Interviewer: The surface this antibody Fv covers is a patch of strands and loops on a DUF4176 domain-containing protein from Bacilli.

The target sequence is: MEILPIGSVVQLKNGDIKLMILNRAPLYNQDGVIGYFDYSACIYPAGKIEDQVYFFNNENIEKIYFKGYVDDQEKLFQEQYEEKIKNIQYPKFKVENE

The starting antibody is: VH: QVQLVQSGAEVKKPGSSVKVSCKASGGTYKEYVFSWVRQAPGQGLEWMGSILTNKGIANYAQKFQGRVTITADESTSTAYMELSSLRSEDTAVYYCARTRIMKDRHWGQGTLVTVSS VL: DIQMTQSPSSVSASVGDRVTITCRASQGIIRRLNWYQQKPGKAPKLLIYAASNLQSGVPSRFSGSGSGTDFTLTISSLQPEDFATYYCQQSFFDLTFGQGTKVEIK

The two are predicted to dock like this:
């Protein structure tokens, strides 16, 4: 599974705003249960306003407007990511569609 | 529309256990967190614990650790809360709530548990 | 556990008044703060989630603000149906509720 680099700009299904990816495998606490998502993101182009971020997974992305910067460090991160997720001790949360 | 129906009121003696059920109907059945919150007469709301239903992962408030067990049956969309070693201060209305991840929460009607000798 | 302290414990106000309830967390919770309304004998009803987002079906006279440790629920023009107890609730680490604020109509 290939994840998007930070700085990627996407639009979610059933969404009309652009989001810029900030983190991969962020943690989220739902009522005392901790899980993770593929991404957290801020509003594009305004950026992160206080602590407001959006959480979502690859399957929630409708369109990719820009794929973020990829250097050797990001390539290494992507190579290691699958093993990191395989060993993660938290469940993966899903964003349910209606 | 999601509806949560809890089991009926119970009267228990000190030292016994109670198990309250919470059945959800309507809505999706994929991944939910069930939470249990109680309210003693004239008091505020107090979280007891939560469970991620399809994975059985539970977390409990420190106050109740060791006395509360929260379980879920995904096939029937039902959560359970069992509180053991009951004492008079456990007299309360016990509420369940079901929450979609990052989304809406729906509450059950409450279950009165009275602990008296 | 994160402690949630509400102020005031009660308020008596007239229809049309602006009512403000505050909630303070013992440590930072970013914006992971909900507000509930509860009437006697009823389950709590979610009003505001993530500090400032109005739950669907909740009148626009309710609003929330704040981040970090200090949060506010505002009722811009109190209505007779707003007689209730209001609770803040954090969901940053686990779940804890404030002690409640009782709003009484004069």
């Amino acid at each position: 599974m290939e994840i998007l680099p930070i700085g990627s700009v996407v639009q979610l299904k059933n969404g009309d705003i652009k989001l810029m990816i900030l983190n991969r495998a962020p943690l989220y606490n739902q009522d005392g249960v901790i899980g993770y998502f593929d991404y957290s993101a801020c509003i594009y182009p305004a950026g992160k306003i206080e602590d407001q971020v959006y959480f979502f997974n690859n399957e929630n992305i409708e369109k990719i407007y820009f794929k973020g910067y990829v250097d050797d460090q990001e390539k290494l991160f992507q190579e290691q990511y699958e093993e990191k997720i395989k060993n993660i001790q938290y469940p993966k949360f899903k964003v349910e569609n209606e | 529309q999601v509806q949560l129906v809890q089991s009926g009121a119970e009267v228990k003696k000190p030292g016994s256990s109670v198990k309250v059920s919470c059945k959800a109907s309507g809505g999706t059945y994929k991944e939910y967190v069930f939470s249990w919150v109680r309210q003693a007469p004239g008091q505020g709301l107090e979280w007891m614990g939560s469970i991620l239903t399809n994975k059985g992962i539970a977390n409990y408030a420190q106050k109740f650790q060791g006395r509360v067990t929260i379980t879920a049956d995904e096939s029937t969309s039902t959560a359970y809360m069992e509180l053991s070693s009951l004492r008079s201060e456990d007299t309360a209305v016990y509420y369940c709530a079901r929450t979609r991840i990052m989304k809406d929460r729906h509450w059950g009607q409450g279950t009165l548990v009275t602990v008296s000798s | 556990d994160i402690q949630m302290t509400q102020s005031p414990s009660s308020v008596s106000a007239s229809v049309g008044d602006r009512v403000t309830i505050t909630c303070r967390a013992s440590q930072g919770i970013i914006r992971r703060l909900n507000w509930y309304q509860q009437k006697p004998g009823k389950a709590p009803k979610l009003l505001i989630y993530a500090a400032s987002n109005l739950q669907s079906g909740v009148p626009s006279r309710f609003s929330g603000s704040g981040s970090g440790t200090d949060f506010t629920l505002t009722i811009s023009s109190l209505q007779p149906e707003d007689f209730a107890t209001y609770y803040c609730q954090q969901s940053f680490f686990d779940l804890t509720f404030g002690q409640g604020t009782k709003v009484e109509i004069k």

How should I read the comparisons?

Designer: The structures and binding effects are computed, not measured, and may be mistaken. Each variant is compared with the template, the best design so far. HC and LC mark the antibody's heavy and light chains, each numbered sequentially.

Interviewer: Suppose I introduce LC Leu95→Ile in CDR-L3. What happens to binding?

Designer: Predicted binding stays put. Either side chain rests against target Asp31, so moving the branch point seems to matter little here. The template keeps leucine.

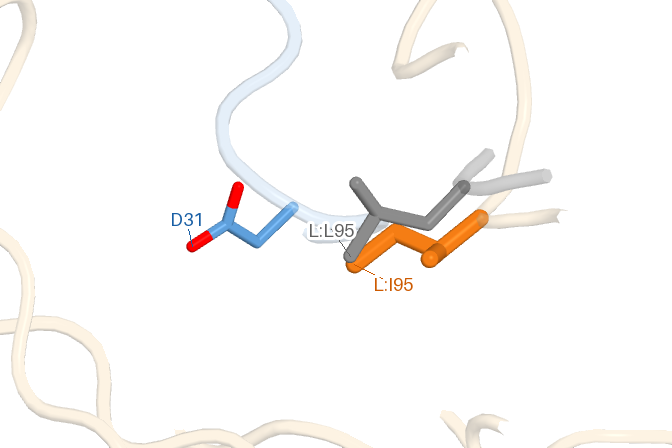
LC Leu95→Ile beside target Asp31, with the old side chain gray, the new one orange and the target blue. Only one of the repeated predictions is pictured each time, with dashes for its possible hydrogen bonds; the text goes by what most predictions agree on, which may be fewer bonds.

Interviewer: Does LC Phe92→Tyr, in the same loop, still hold onto the target as well?

Designer: Yes, and it is predicted to hold even better, so tyrosine enters the template. Both residues hydrogen-bond to target Asn29 through their backbone. Elsewhere, HC Glu31 now meets target Phe93 and HC Met102 reaches target Val95, but no direct contact explains the added hydroxyl's benefit.

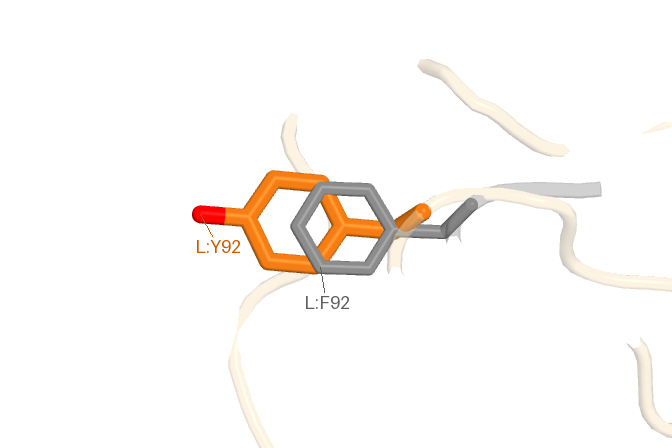
LC Phe92→Tyr, with no target residue near enough to draw.

Interviewer: After HC Arg105→Leu in CDR-H3, does the antibody attach better?

Designer: No, it is predicted to attach far less well. Arginine forms a salt bridge with target Asp31, while leucine finds no lasting contact. A short, nonpolar side chain probably leaves that carboxylate inside the interface without a balancing charge.

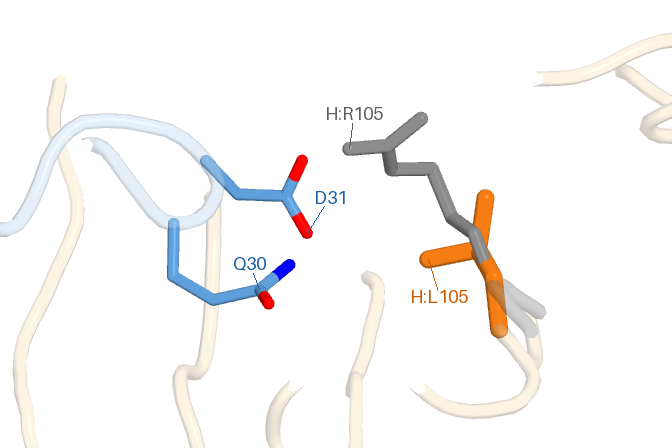
HC Arg105→Leu with target Gln30 and Asp31.

Interviewer: Is HC Val33→Phe, in CDR-H1, predicted to bind more strongly?

Designer: No, it appears to bind more weakly. Valine lies against target Gln30, and the ring extends that contact to target Asp31, Val33 and Phe93. However, HC Ser50 shifts its hydrogen bond off the backbone of target Asp31, and HC Trp47 loses target Gly32. The extra bulk may unsettle its neighbours.

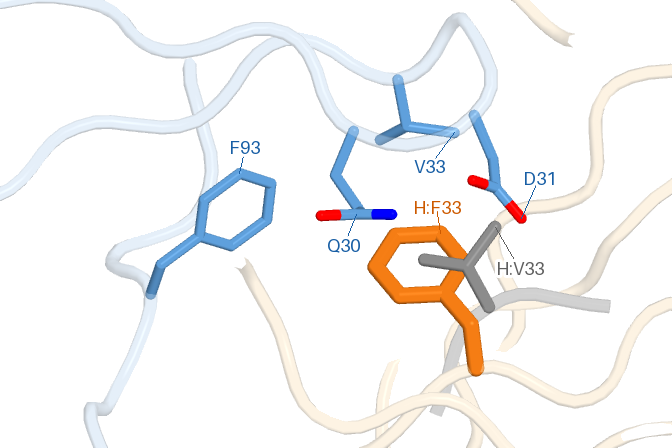
HC Val33→Phe among target Gln30, Asp31, Val33 and Phe93.

Interviewer: Where does HC Arg105→Tyr stand relative to the template?

Designer: Behind it in predicted binding. Tyrosine touches target Asp31 and hydrogen-bonds to it, but the salt bridge is gone. The setback is smaller than with leucine, which suggests that a neutral donor only partly replaces a positive charge.

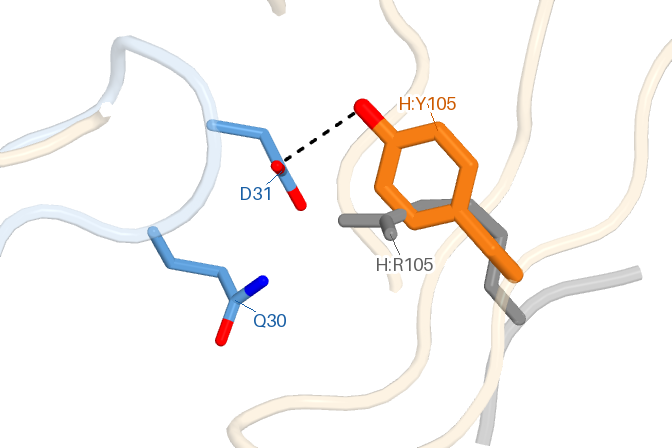
HC Arg105→Tyr with target Gln30 and Asp31.

Interviewer: If I introduce HC Met102→Leu in CDR-H3, what happens to binding?

Designer: Predicted binding increases, and the swap joins the template. Both residues nestle against target Tyr28, Phe37, Phe55 and Val95, with their backbone hydrogen-bonded to target Gln30. Leucine is less flexible and may fill this hydrophobic pocket at a lower entropic cost. HC Ser35 also gains a hydrogen bond to the backbone of target Asp31.

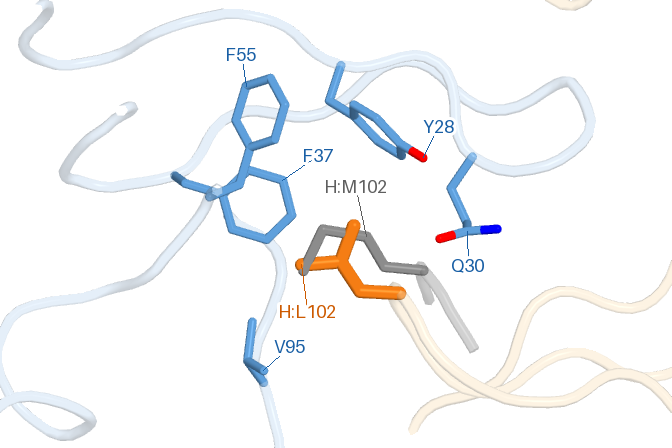
HC Met102→Leu among target Tyr28, Gln30, Phe37, Phe55 and Val95.

Interviewer: Does the HC Leu102→Ile variant hold on as well as that?

Designer: No, its modelled hold is much weaker. Isoleucine keeps the backbone bond and still touches target Tyr28 and Phe37, but loses target Phe55 and Val95. Branching next to the backbone probably puts the same volume where it cannot fill the pocket.

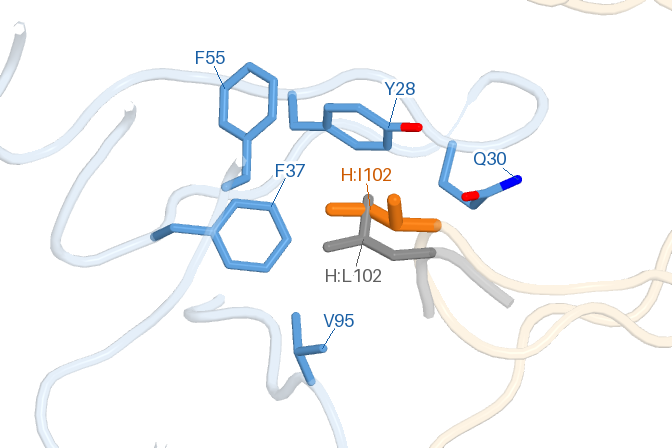
HC Leu102→Ile with target Tyr28, Gln30, Phe37, Phe55 and Val95.

Interviewer: With LC Phe93→Ile in CDR-L3, does the antibody attach better?

Designer: No, it is expected to attach about as before. The ring leans on target Ile34, whereas isoleucine only grazes target Asn29. LC Arg32 gains a hydrogen bond to target Tyr28, so either that compensates or the ring contributes little. The template keeps phenylalanine.

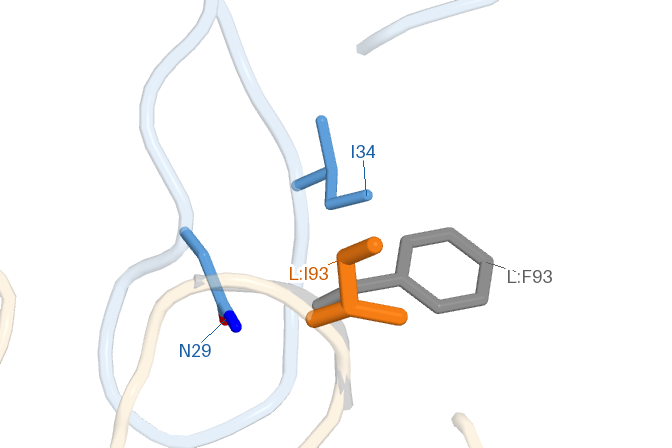
LC Phe93→Ile near target Asn29 and Ile34.

Interviewer: Is LC Ser91→Lys, also in CDR-L3, predicted to bind more strongly?

Designer: No, it comes out weaker. Its backbone still bonds to target Asn29, but the new charge finds no target partner. LC Arg32 comes off target Tyr28, and LC Ser67 loses its hydrogen bond to target Asp51. There are gains too, including a salt bridge from LC Arg31 to that aspartate, so the contacts give no clear explanation.

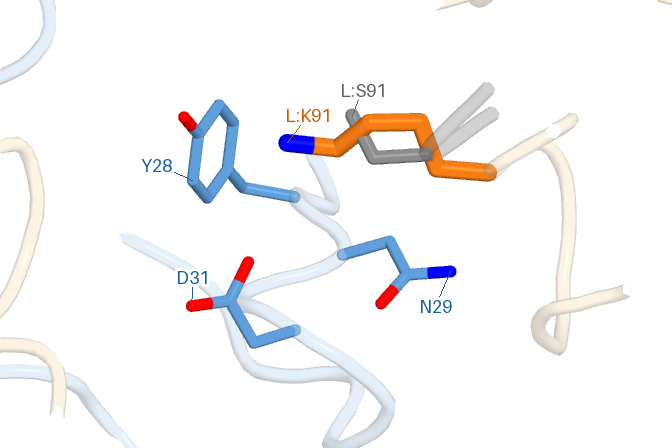
LC Ser91→Lys with target Tyr28, Asn29 and Asp31.

Interviewer: How does HC Leu102→Tyr compare with the template?

Designer: It falls far behind in computed binding. Tyrosine retains target Tyr28, Phe55 and the bond to Gln30, and adds a hydrogen bond to the backbone of target Val53. But it gives up target Phe37 and Val95. The long, flat ring seems to fit the pocket too poorly for that bond to compensate.

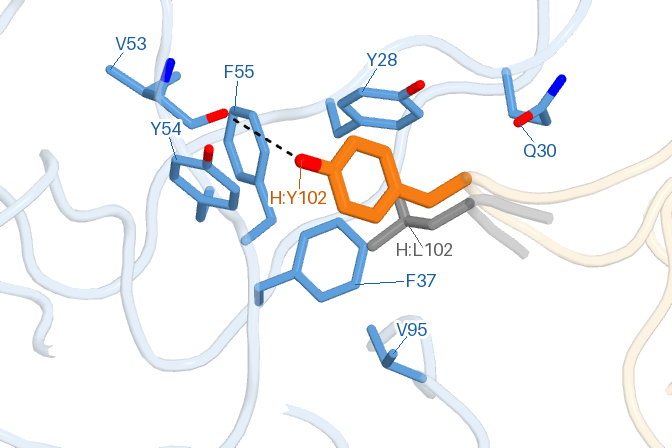
HC Leu102→Tyr among target Tyr28, Phe37, Val53, Phe55 and Val95.

Interviewer: Say I make HC Thr99→Val in CDR-H3. What does binding do?

Designer: It is predicted to decrease. Threonine sits against target Asp31 and hydrogen-bonds to it, while valine touches target Gln30 instead. The two are nearly the same shape, which points to the missing hydroxyl as the cause.

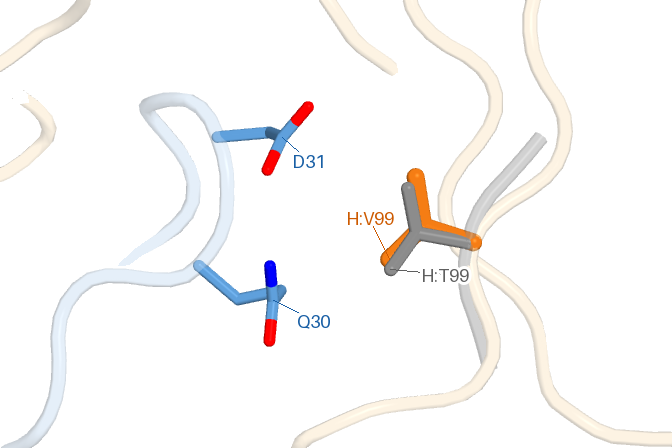
HC Thr99→Val beside target Gln30 and Asp31.

Interviewer: Does HC Val33→His keep the template's hold on the target?

Designer: No, the predicted hold is far weaker. In this template valine touches target Gln30 and Asp31, and histidine keeps only Gln30. Hydrogen bonds to the target backbone also disappear, from HC Glu31 to Lys94 and from HC Ser35 to Asp31. As with phenylalanine, a ring seems too bulky here, and histidine's polarity may add to the cost.

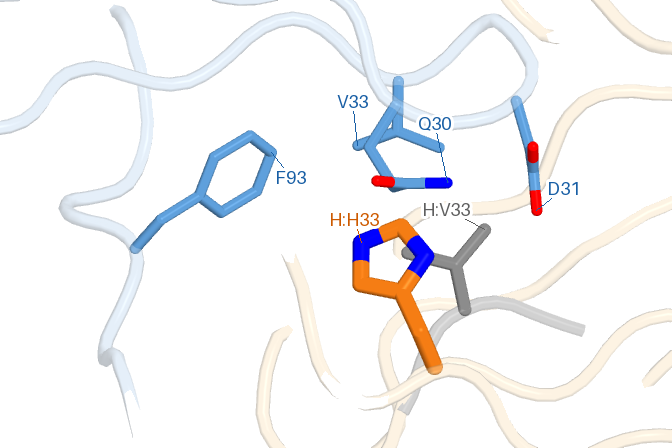
HC Val33→His with target Gln30, Asp31, Val33 and Phe93.

Interviewer: Does the antibody attach better after HC Leu52→Val in CDR-H2?

Designer: No, modelled attachment is much poorer. Leucine spans target Val33, Pro91 and Phe93, while valine reaches only target Val33. It is probably too short to bridge the hydrophobic surface between strand and loop.

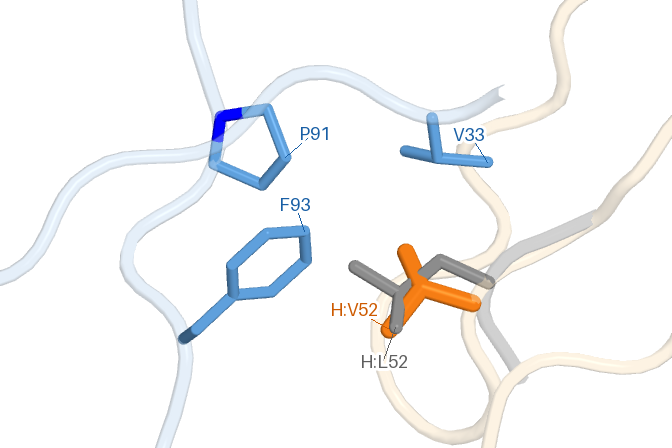
HC Leu52→Val with target Val33, Pro91 and Phe93.

Interviewer: Is HC Tyr29→Asn, in CDR-H1, predicted to bind more strongly?

Designer: No, it appears comparable. Tyrosine rests on target Glu96, and asparagine has no persistent partner. That contact near the target's chain end seems dispensable, though the template stays as it is.

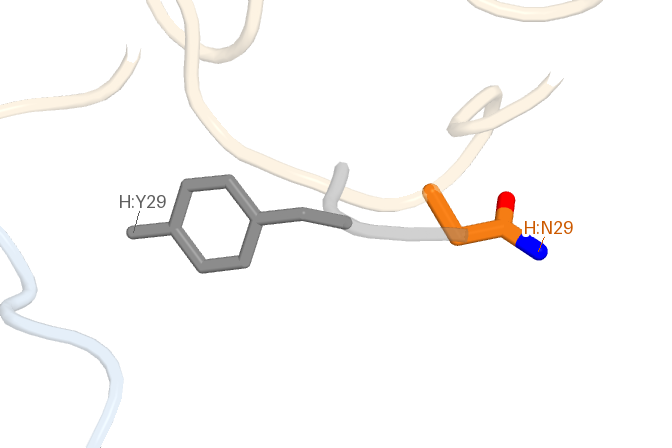
HC Tyr29→Asn, with the old antibody overlaid on the new pose and no target residue near enough to draw.

Interviewer: Where does HC Ser50→Thr, in CDR-H2, stand against the template?

Designer: Far behind in predicted binding. The hydrogen bond to the backbone of target Asp31 survives, but packing moves from target Gly32 to Asp31 and Val33. Meanwhile HC Ser35, LC Ser67 and LC Ser91 lose hydrogen bonds to the target. The added methyl may act as a wedge in a tight spot, disturbing both chains.

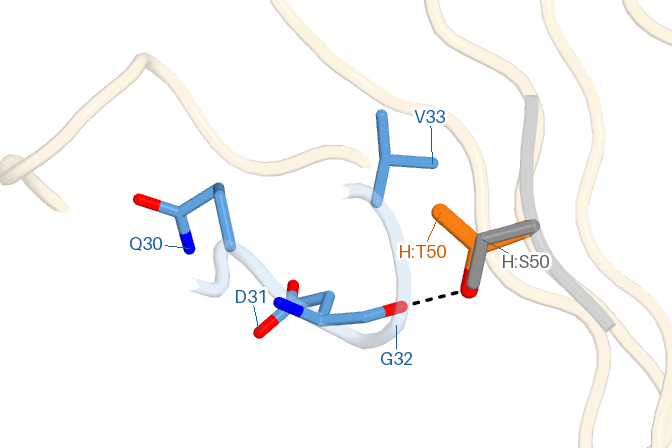
HC Ser50→Thr beside target Gln30, Asp31, Gly32 and Val33.

Interviewer: What happens to binding if I introduce HC Arg105→Lys?

Designer: Predicted binding increases, and this variant becomes the template. Lysine keeps the salt bridge to target Asp31 that leucine and tyrosine lack. Its compact charged tip may fit better than arginine's broad one, though the contacts alone do not explain the gain.

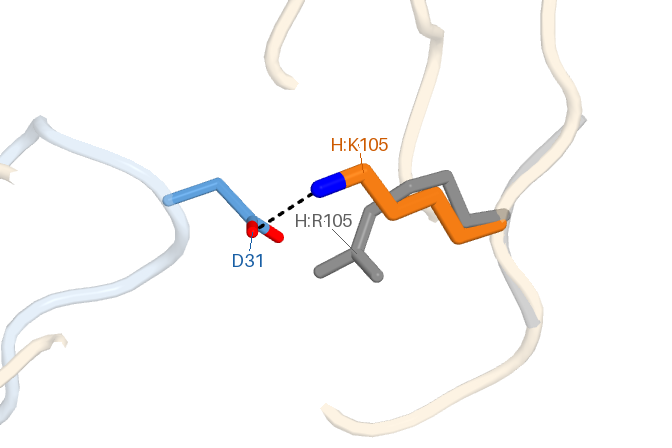
HC Arg105→Lys with target Asp31.

Interviewer: Which design is best overall?

Designer: The one carrying LC Phe92→Tyr, HC Met102→Leu and HC Arg105→Lys. It is predicted to bind far better than the starting antibody, and its interface is modelled with confidence.

Its sequence is: VH: QVQLVQSGAEVKKPGSSVKVSCKASGGTYKEYVFSWVRQAPGQGLEWMGSILTNKGIANYAQKFQGRVTITADESTSTAYMELSSLRSEDTAVYYCARTRILKDKHWGQGTLVTVSS VL: DIQMTQSPSSVSASVGDRVTITCRASQGIIRRLNWYQQKPGKAPKLLIYAASNLQSGVPSRFSGSGSGTDFTLTISSLQPEDFATYYCQQSYFDLTFGQGTKVEIK

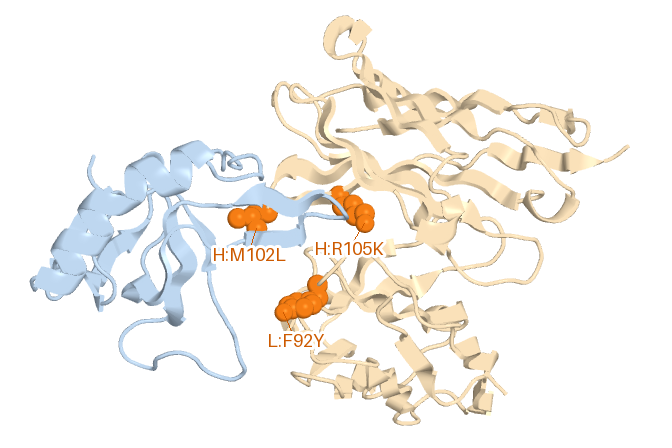
The whole final complex, with the target pale blue, the antibody pale orange and the side chains that differ from the start as orange spheres.

Interviewer: What does this target want from a binder?

Designer: The predictions favor a snug, polar socket around target Asp31. That means a positive charge at HC 105, preferably lysine, a hydroxyl at HC 99, and small neighbours, namely serine at HC 50 and valine at HC 33.

They also favor leucine at two hydrophobic sites: HC 102, against target Tyr28, Phe37, Phe55 and Val95, and HC 52, across target Val33, Pro91 and Phe93. Tyrosine is preferred at LC 92 and serine over lysine at LC 91, while LC 93, LC 95 and HC 29 tolerate the swaps tried.

They argue against removing the charge or hydroxyl that faces target Asp31, adding bulk at HC 33 or HC 50, shortening HC 52, and placing isoleucine or tyrosine at HC 102. At these positions, even a conservative swap can be costly if its shape does not fit.